Editing a minibinder against a ribosomal-protein-alanine N-acetyltransferase

The target was a ribosomal-protein-alanine N-acetyltransferase from Acidobacteriaceae, possibly a single domain of the enzyme, and the binder was a miniprotein of 64 residues.

Target sequence: MFRIRRIEREDLDQLFALDKRCFRPGIAYSKSELAYFLNHSRSLTYAAVDASESILGFAIAESKLEQGRRIGHIVTIDVDPSLRRQGIGQRLMQEMIEGLRAQRAVAIRLEVAVDNLEAQSFYRKLGFTPTGRIPDFYMGTLDALTMECSLESAPDSFS

Starting binder sequence: GYVKFGRHEKQQVAREIAYEVSLNSDASDDRKNELVDEAFEYLKKNRFRSLEEMRAAARAILSR

Structure prediction before any mutation:
């Protein structure tokens, strides 16, 4: 059993620890970078927490205007590796999509490592499609796939 | 020799240092974005021998 809430400043240490469990060095974020997102007004930050307020997963997104269109960007979605397949990632993404719609974003974009097949499968099921590939994006050696989901005609799975 | 850093690491350093610099002022979100962009534009056209060298370069650019 878990609930979704906004991330709070006091969560920072738990977020940093969880991110290190989810991603290898060179992909995982520094504590200062996580703090950057938490102190930026256009960032959308959500945590999945249990009854003890332990963080089971979290998500961060931001949005920017690009040629007059507001585009959401997924910074990260982290779910404790031991707690996957319990719907946590889907619930975090649902909250993030609703928040981006409230900011009037027309699309969501992301980068994902080409070898992260689990995350790619997760995004495809949520309506994301590949749009390109950035060579050597991670660590100067690992490509990223770019993916996008339109928000202008939301599929039923988002509602 | 130079280390091959990807776009991801250069973005990470730009955000890290922009945040560090912004702690000494009541910077707006727009100003924080400008600092990230300024640092990133410098980092993406240069090569570095370590993460520490890259951080130092970003810090120097933003402290001008």
């Amino acid at each position: 059993m878990f609930r979704i809430r906004r991330i709070e400043r006091e969560d920072l240490d738990q977020l940093f620890a969880l991110d290190k469990r989810c991603f290898r060095p060179g992909i995982a974020y520094s504590k200062s970078e996580l703090a950057y997102f938490l102190n930026h007004s256009r960032s959308l930050t959500y945590a999945a927490v249990d009854a003890s307020e332990s963080i089971l997963g979290f998500a961060i997104a931001e949005s920017k205007l690009e040629q007059g269109r507001r585009i959401g960007h997924i910074v990260t979605i982290d779910v404790d590796p031991s707690l996957r397949r319990q719907g946590i990632g889907q619930r975090l993404m649902q909250e993030m999509i609703e928040g981006l719609r409230a900011q009037r974003a027309v699309a969501i974009r992301l980068e994902v490592a080409v070898d992260n097949l689990e995350a790619q499968s997760f995004y495809r099921k949520l309506g994301f499609t590949p749009t390109g590939r950035i060579p050597d994006f991670y660590m100067g050696t690992l490509d990223a796939l770019t993916m996008e989901c339109s928000l202008e005609s939301a599929p039923d799975s988002f509602s | 020799g130079y280390v091959k850093f990807g776009r991801h690491e250069k973005q990470q350093v730009a955000r890290e240092i922009a945040y560090e610099v912004s702690l000494n002022s009541d910077a707006s979100d727009d100003r924080k974005n400008e600092l990230v962009d300024e640092a990133f534009e410098y980092l993406k056209k240069n090569r570095f021998r370590s993460l520490e060298e890259m951080r130092a370069a970003a810090r120097a650019i933003l402290s001008r």

The site on the target included a helix bearing Glu33, Tyr36 and Phe37, the loops on either side of it, and another loop around Phe137. The starting binder faced this surface with its first two helices. Nothing was measured in the laboratory: every structure and binding effect was predicted by computation.

Each mutant carried a single edit to the template, meaning the best binder found up to that point, and was compared with it.

1. R7E replaced the binder's Arg7, a first-helix residue that rested against the target's Phe137 and shared a backbone hydrogen bond with it. The mutant was far less likely to bind, by the model, and was dropped. No reliable bound arrangement emerged. Glutamate could in principle make the same backbone bond, so the loss may have involved arginine's length or positive charge.

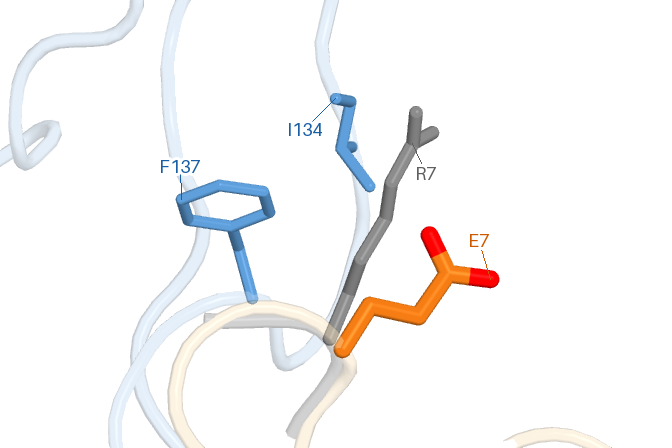
R7E is overlaid on the template's pose, with the old side chain in gray, the new one in orange, and the target's Ile134 and Phe137 in blue. Throughout, dashed lines are the polar contacts of just the one model drawn; the description keeps to bonds found in a majority of the models.

2. R7I put isoleucine in place of the same arginine beside the target's Phe137. Predicted binding was much weaker, and Arg7 stayed. The model could not place this mutant with confidence either, suggesting that a short, branched hydrocarbon was a poor substitute for a long, flexible, charged side chain.

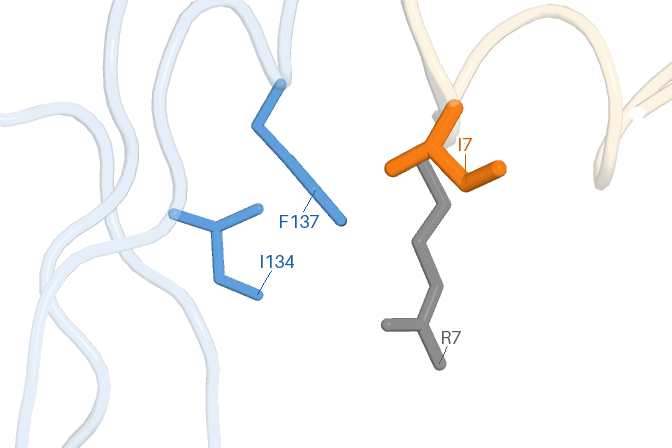
R7I is overlaid on the template's pose beside the target's Ile134 and Phe137.

3. N33H changed Asn33 in the binder's second helix, which hydrogen-bonded to the target's Tyr36 and His40. The mutant was predicted to bind about as well as the template, which was retained. Histidine bonded to and leaned on the target's His40 but lost the Tyr36 bond, while the binder's Lys4 gained a bond to the backbone of the target's Gly140. These changes may have offset one another.

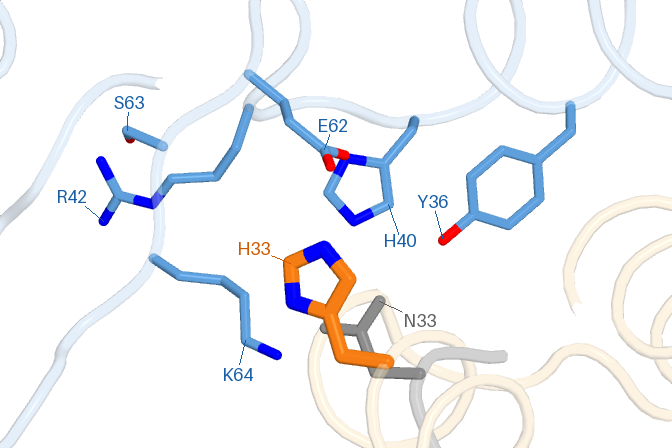
N33H is shown with target residues including Tyr36, His40 and Arg42.

4. H8R exchanged His8 in the binder's first helix for arginine. The histidine had touched the target's Ile27, Tyr29, Phe137 and Tyr138 and hydrogen-bonded to the backbones of Ile27 and Phe137. This mutant was predicted to bind much more tightly and became the template. Arg8 gave up Ile27, kept the aromatic neighbors and the Phe137 bond, and formed a salt bridge with the target's Glu33. Elsewhere, binder Glu16 bonded to target Ser30, binder Asp29 bonded to the backbone of target Arg42, and binder Asn33 touched target Lys64, while binder Gln12 lost its bonds to the target's backbone. Arginine probably suited the spot because it could lie along aromatic rings and still reach an acidic partner.

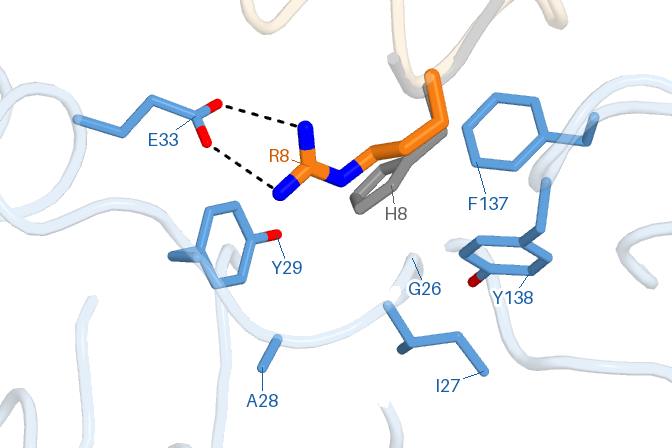
H8R is shown with target residues including Ile27, Tyr29, Glu33, Phe137 and Tyr138.

5. R15W replaced the binder's Arg15, which extended from the first helix across the target's Tyr36 and Phe37 and formed salt bridges with its Glu33 and Glu62. By the model, binding became far less likely, so the edit was discarded. There was no dependable complex to inspect. Tryptophan's large, rigid double ring may have fitted poorly where arginine could bend.

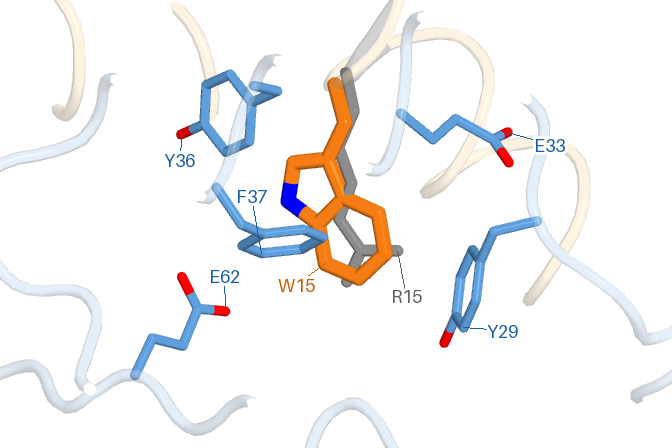
R15W is shown among the target's Tyr29, Glu33, Tyr36, Phe37 and Glu62.

6. D29L altered Asp29 in the binder's second helix. The aspartate sat against the target's His40 and Ser41, hydrogen-bonding to the Ser41 side chain and the backbones of Ser41 and Arg42. Much weaker binding was predicted, and the template stood. The mutant had no convincing position on the target, perhaps because leucine presented a purely nonpolar group to a polar loop.

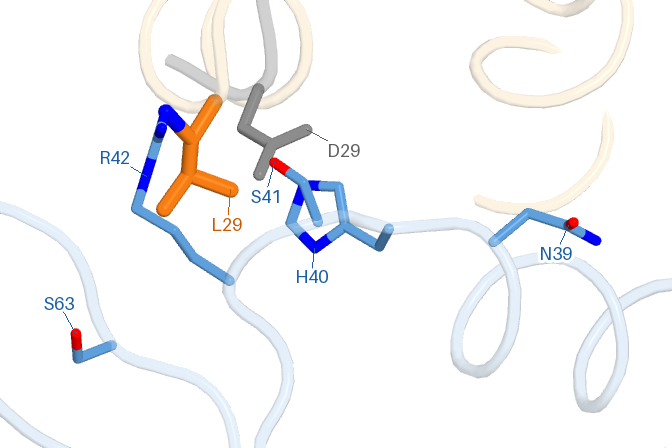
D29L is shown near target residues including His40, Ser41 and Arg42.

7. E9Y substituted tyrosine for the binder's Glu9, a first-helix residue hydrogen-bonded to the backbone of the target's Met139. The model judged this mutant far less likely to bind, and Glu9 was kept. Its placement was too uncertain to reveal new contacts, but a bulky ring plausibly could not reproduce glutamate's approach to that backbone.

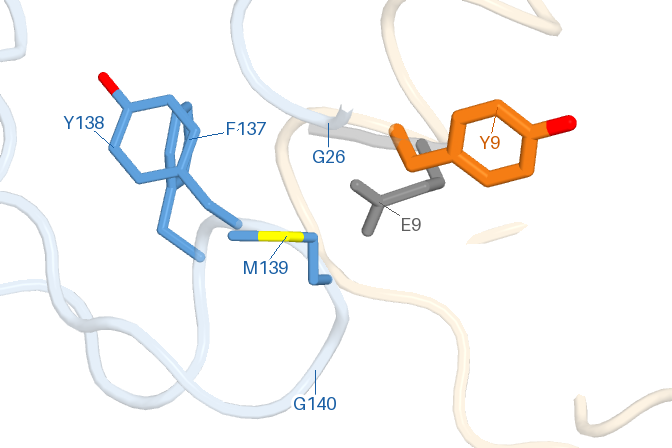
E9Y is overlaid on the template's pose near target residues including Tyr138, Met139 and Gly140.

8. E16W changed the binder's Glu16, also in the first helix, which bonded to the target's Ser30 and touched its Ser32. Predicted affinity fell sharply, and the edit was not carried forward. No trustworthy binding mode appeared. A carboxylate is a natural partner for serine, and tryptophan may have both removed that pairing and crowded the surface.

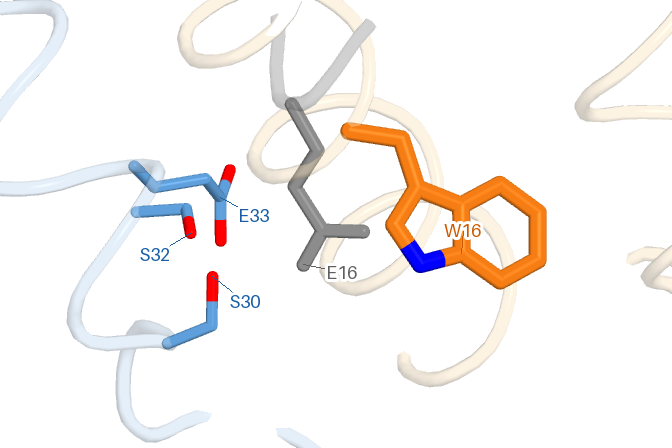
E16W is overlaid on the template's pose beside the target's Ser30, Ser32 and Glu33.

9. Y19A put alanine in place of the binder's Tyr19, whose ring projected from the first helix onto the target's Ser32, Ala35 and Tyr36. The mutant was predicted to bind far more weakly and was set aside. The model settled on no clear complex, probably because a methyl group could not cover the helix surface that the ring had covered.

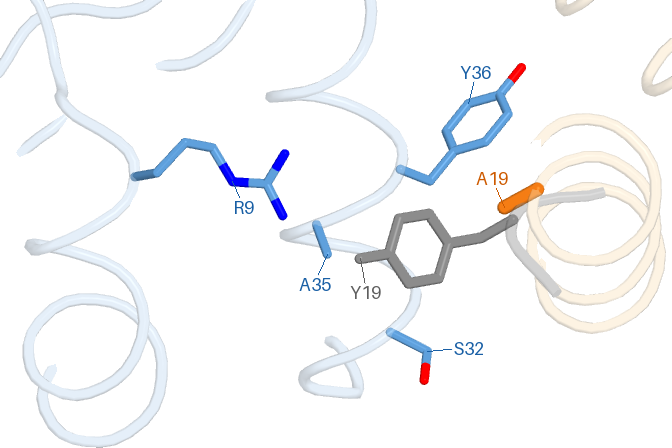
Y19A is overlaid on the template's pose near the target's Arg9, Ser32, Ala35 and Tyr36.

10. D29Y placed tyrosine at the binder's Asp29, which was hydrogen-bonded to the target's loop at Ser41 and Arg42. Binding was less likely, by the model, and aspartate remained. The binder adopted a different pose, in which Tyr29 made no lasting contact with the target. The ring may have been too large to sit where aspartate had.

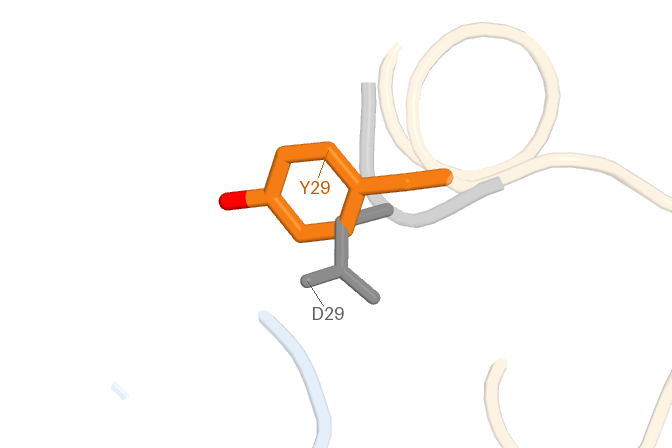
D29Y is shown with the template overlaid on the new pose and no target residue close enough to draw.

11. R15F introduced phenylalanine at the binder's Arg15, which lay on the target's Tyr36 and Phe37 and paired with its Glu33 and Glu62. Predicted binding was essentially unchanged, so the template was kept. Phe15 preserved the aromatic contacts without the salt bridges. Binder Asp29 also lost its bond to target Arg42, and binder Asn33 its contact with target Lys64. Taken with R15W, this suggested that packing of a suitable size mattered more here than charge.

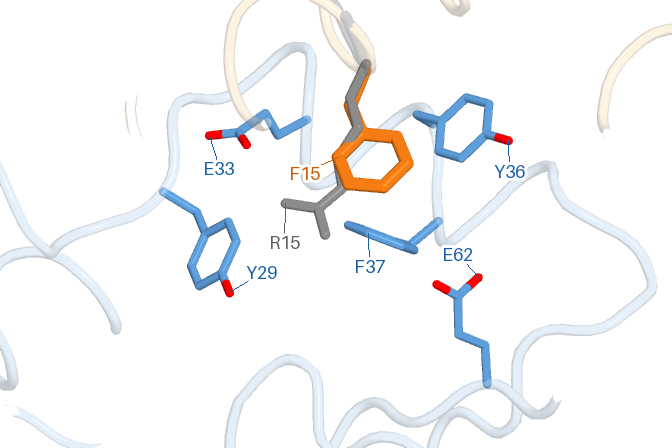
R15F is shown among the target's Tyr29, Glu33, Tyr36, Phe37 and Glu62.

12. F40M replaced Phe40 in the binder's second helix, a residue with no persistent target contact. The mutant was predicted to bind more tightly and became the template, now carrying both H8R and F40M. Met40 made no persistent contact either, so the interface contacts did not explain the gain. An effect on the binder's own packing was one possibility.

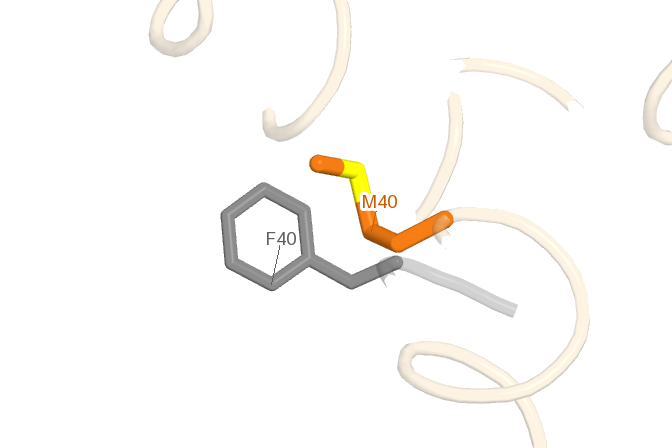
F40M is shown with no target residue close enough to draw.

13. D29Q swapped the binder's Asp29, still bonded to the target's Ser41 and Arg42 and touching its His40, for glutamine. The model found binding about equally likely, and the edit was not adopted. Gln29 merely touched the target's Ser41, but the target's Arg42 gained a contact with binder Asn33 and a salt bridge with binder Asp37. These may have compensated for the lost hydrogen bonds.

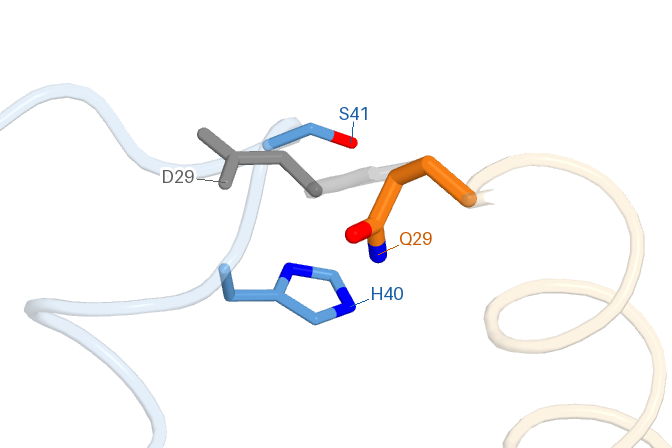
D29Q is shown beside the target's His40 and Ser41, with the template overlaid on the new pose.

14. N33D converted the binder's Asn33, which in this template hydrogen-bonded to the target's His40, to aspartate. Predicted affinity held roughly level, and Asn33 stayed. Asp33 kept the bond and pressed against His40, and both it and the binder's Asp30 formed salt bridges with the target's Arg42. Binder Asp29 stopped packing against target Ser41. The new charge pairs may have gained little over their interactions with water.

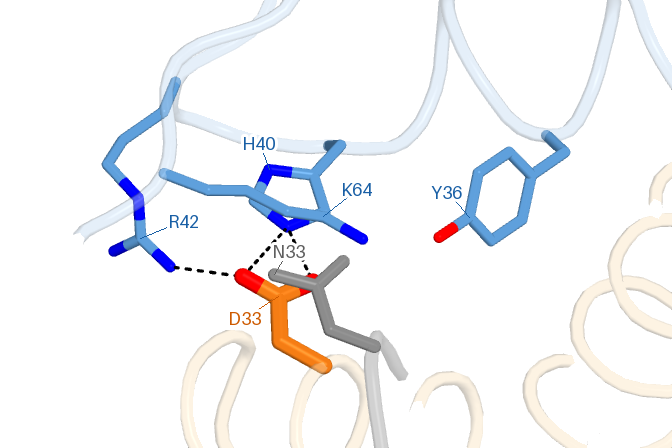
N33D is shown with the target's Tyr36, His40, Arg42 and Lys64.

15. N33E put the longer glutamate at the same binder position, where asparagine bonded to the target's His40. The mutant was about as likely to bind, by the model, leaving the template in place. The new glutamate traded that bond for a salt bridge with the target's Arg42. This position seemed to accept several polar side chains without much preference.

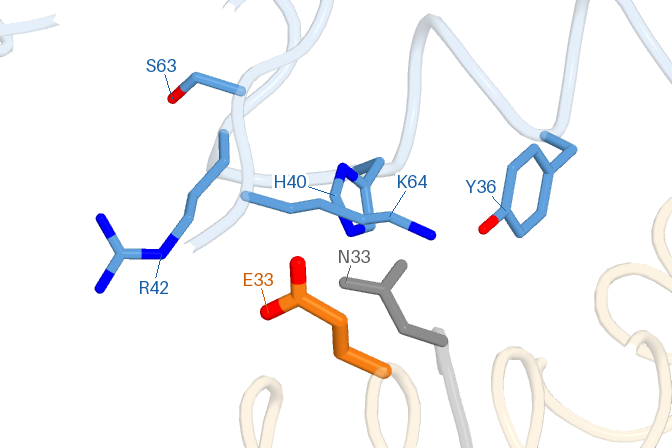
N33E is shown with target residues including Tyr36, His40 and Arg42.

16. D29E added a methylene group to the binder's Asp29, the partner of the target's His40, Ser41 and Arg42. The mutant was predicted to bind more weakly and was dropped. Glu29 touched and hydrogen-bonded to the target's His40 and Ser41, including the Ser41 backbone, but lacked the bond to Arg42. Since the charge was unchanged, geometry was the likelier cause: holding a longer acid against this loop may have introduced strain.

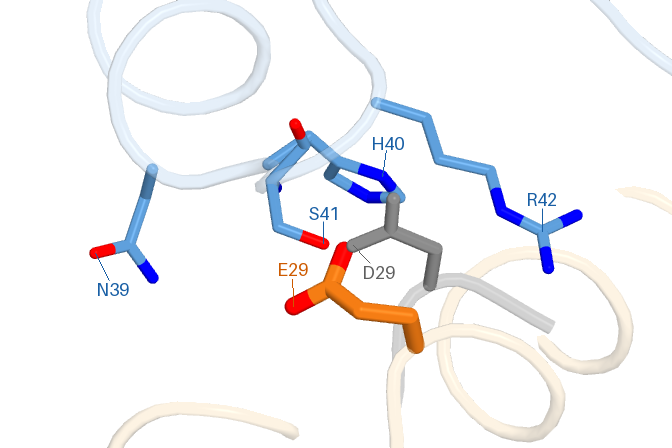
D29E is shown beside the target's Asn39, His40, Ser41 and Arg42.

17. R7P placed proline at the binder's Arg7, which now touched the target's Ile134 as well as Phe137 and retained its backbone bond to the latter. Modelled binding was far weaker, so arginine was retained. The binder took up another pose, with Pro7 making no stable target contact. Proline lacks arginine's reach, charge and backbone amide hydrogen, and any of these could have mattered.

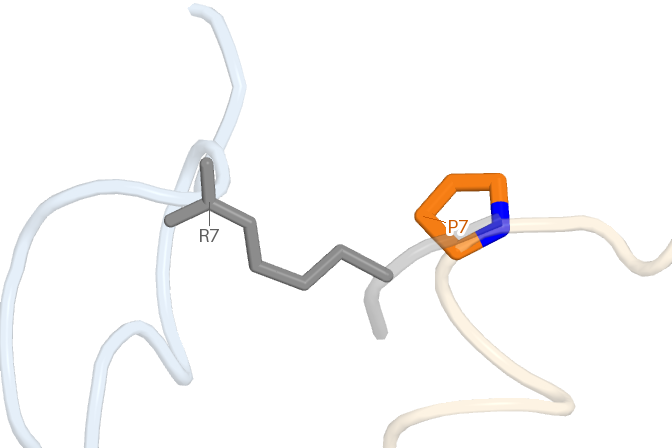
R7P is shown with the template overlaid on the new pose and no target residue close enough to draw.

18. Q12N shortened Gln12 in the binder's first helix, which lay against the target's Glu33. The model predicted no appreciable change in binding, and Gln12 was kept. Asn12 held the same contact. Binder Arg8 lost its salt bridge and moved a hydrogen bond from the backbone of target Ala28 to that of Ile27. The side chain of target Ser41 bonded to binder Asn33 instead of Asp29, and Asn33 also touched target Arg42. The rearranged network was apparently about as favorable as the old one.

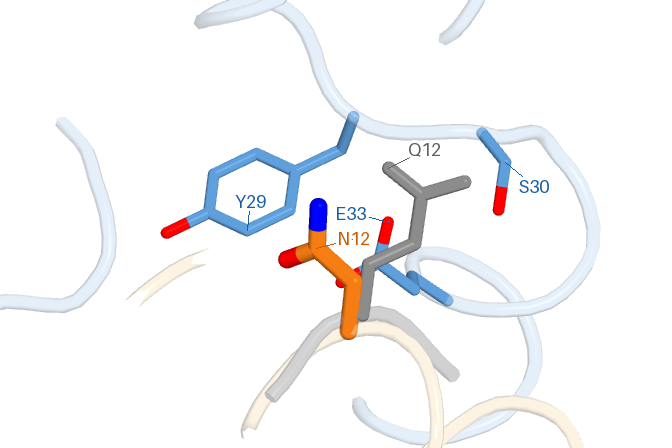
Q12N is shown with the target's Tyr29, Ser30 and Glu33.

19. Y19V substituted valine for the binder's Tyr19, which in this template rested on the target's Ala35, Tyr36 and Asn39. The mutant was far less likely to bind, by the model, and was discarded. As with alanine, no well-defined complex resulted, suggesting that a small hydrophobic group could not replace tyrosine's reach and broad ring.

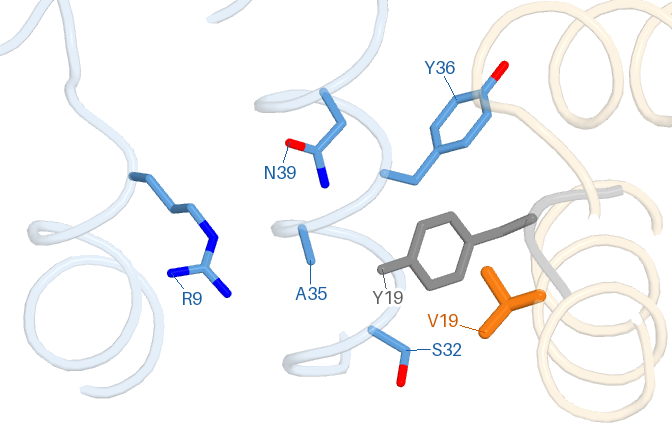
Y19V is shown near target residues including Ala35, Tyr36 and Asn39.

The best design overall was mutant 12, which combined H8R and F40M. It was predicted to bind much more tightly than the starting binder, and its interface was modelled with confidence.

Final binder sequence: GYVKFGRREKQQVAREIAYEVSLNSDASDDRKNELVDEAMEYLKKNRFRSLEEMRAAARAILSR

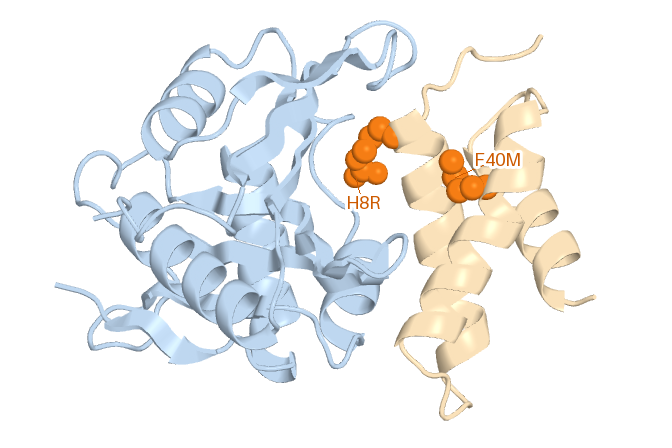
The final complex is shown with the target in pale blue, the binder in pale orange, and the side chains that differ from the start as orange spheres.

For this target, the predictions favored a first helix that combined aromatic packing with well-placed polar groups. Arginine was preferred at binder position 7, against the target's Ile134 and Phe137, and at position 8, among the target's aromatic rings and within reach of its Glu33. The binder's Glu9 and Glu16 supplied hydrogen bonds to the target's Met139 backbone and Ser30, respectively. Against the target's Tyr36, the predictions favored tyrosine at binder position 19 and either arginine or phenylalanine at 15.

In the binder's second helix, they favored aspartate at position 29 beside the target's Ser41, with glutamine tolerated, and methionine over phenylalanine at 40, outside the interface. Binder position 33 accepted several polar residues, and 12 accepted either amide. The edits to avoid, by the model, were glutamate, isoleucine or proline at 7, tyrosine at 9, tryptophan at 15 or 16, small side chains at 19, and leucine, tyrosine or even glutamate at 29.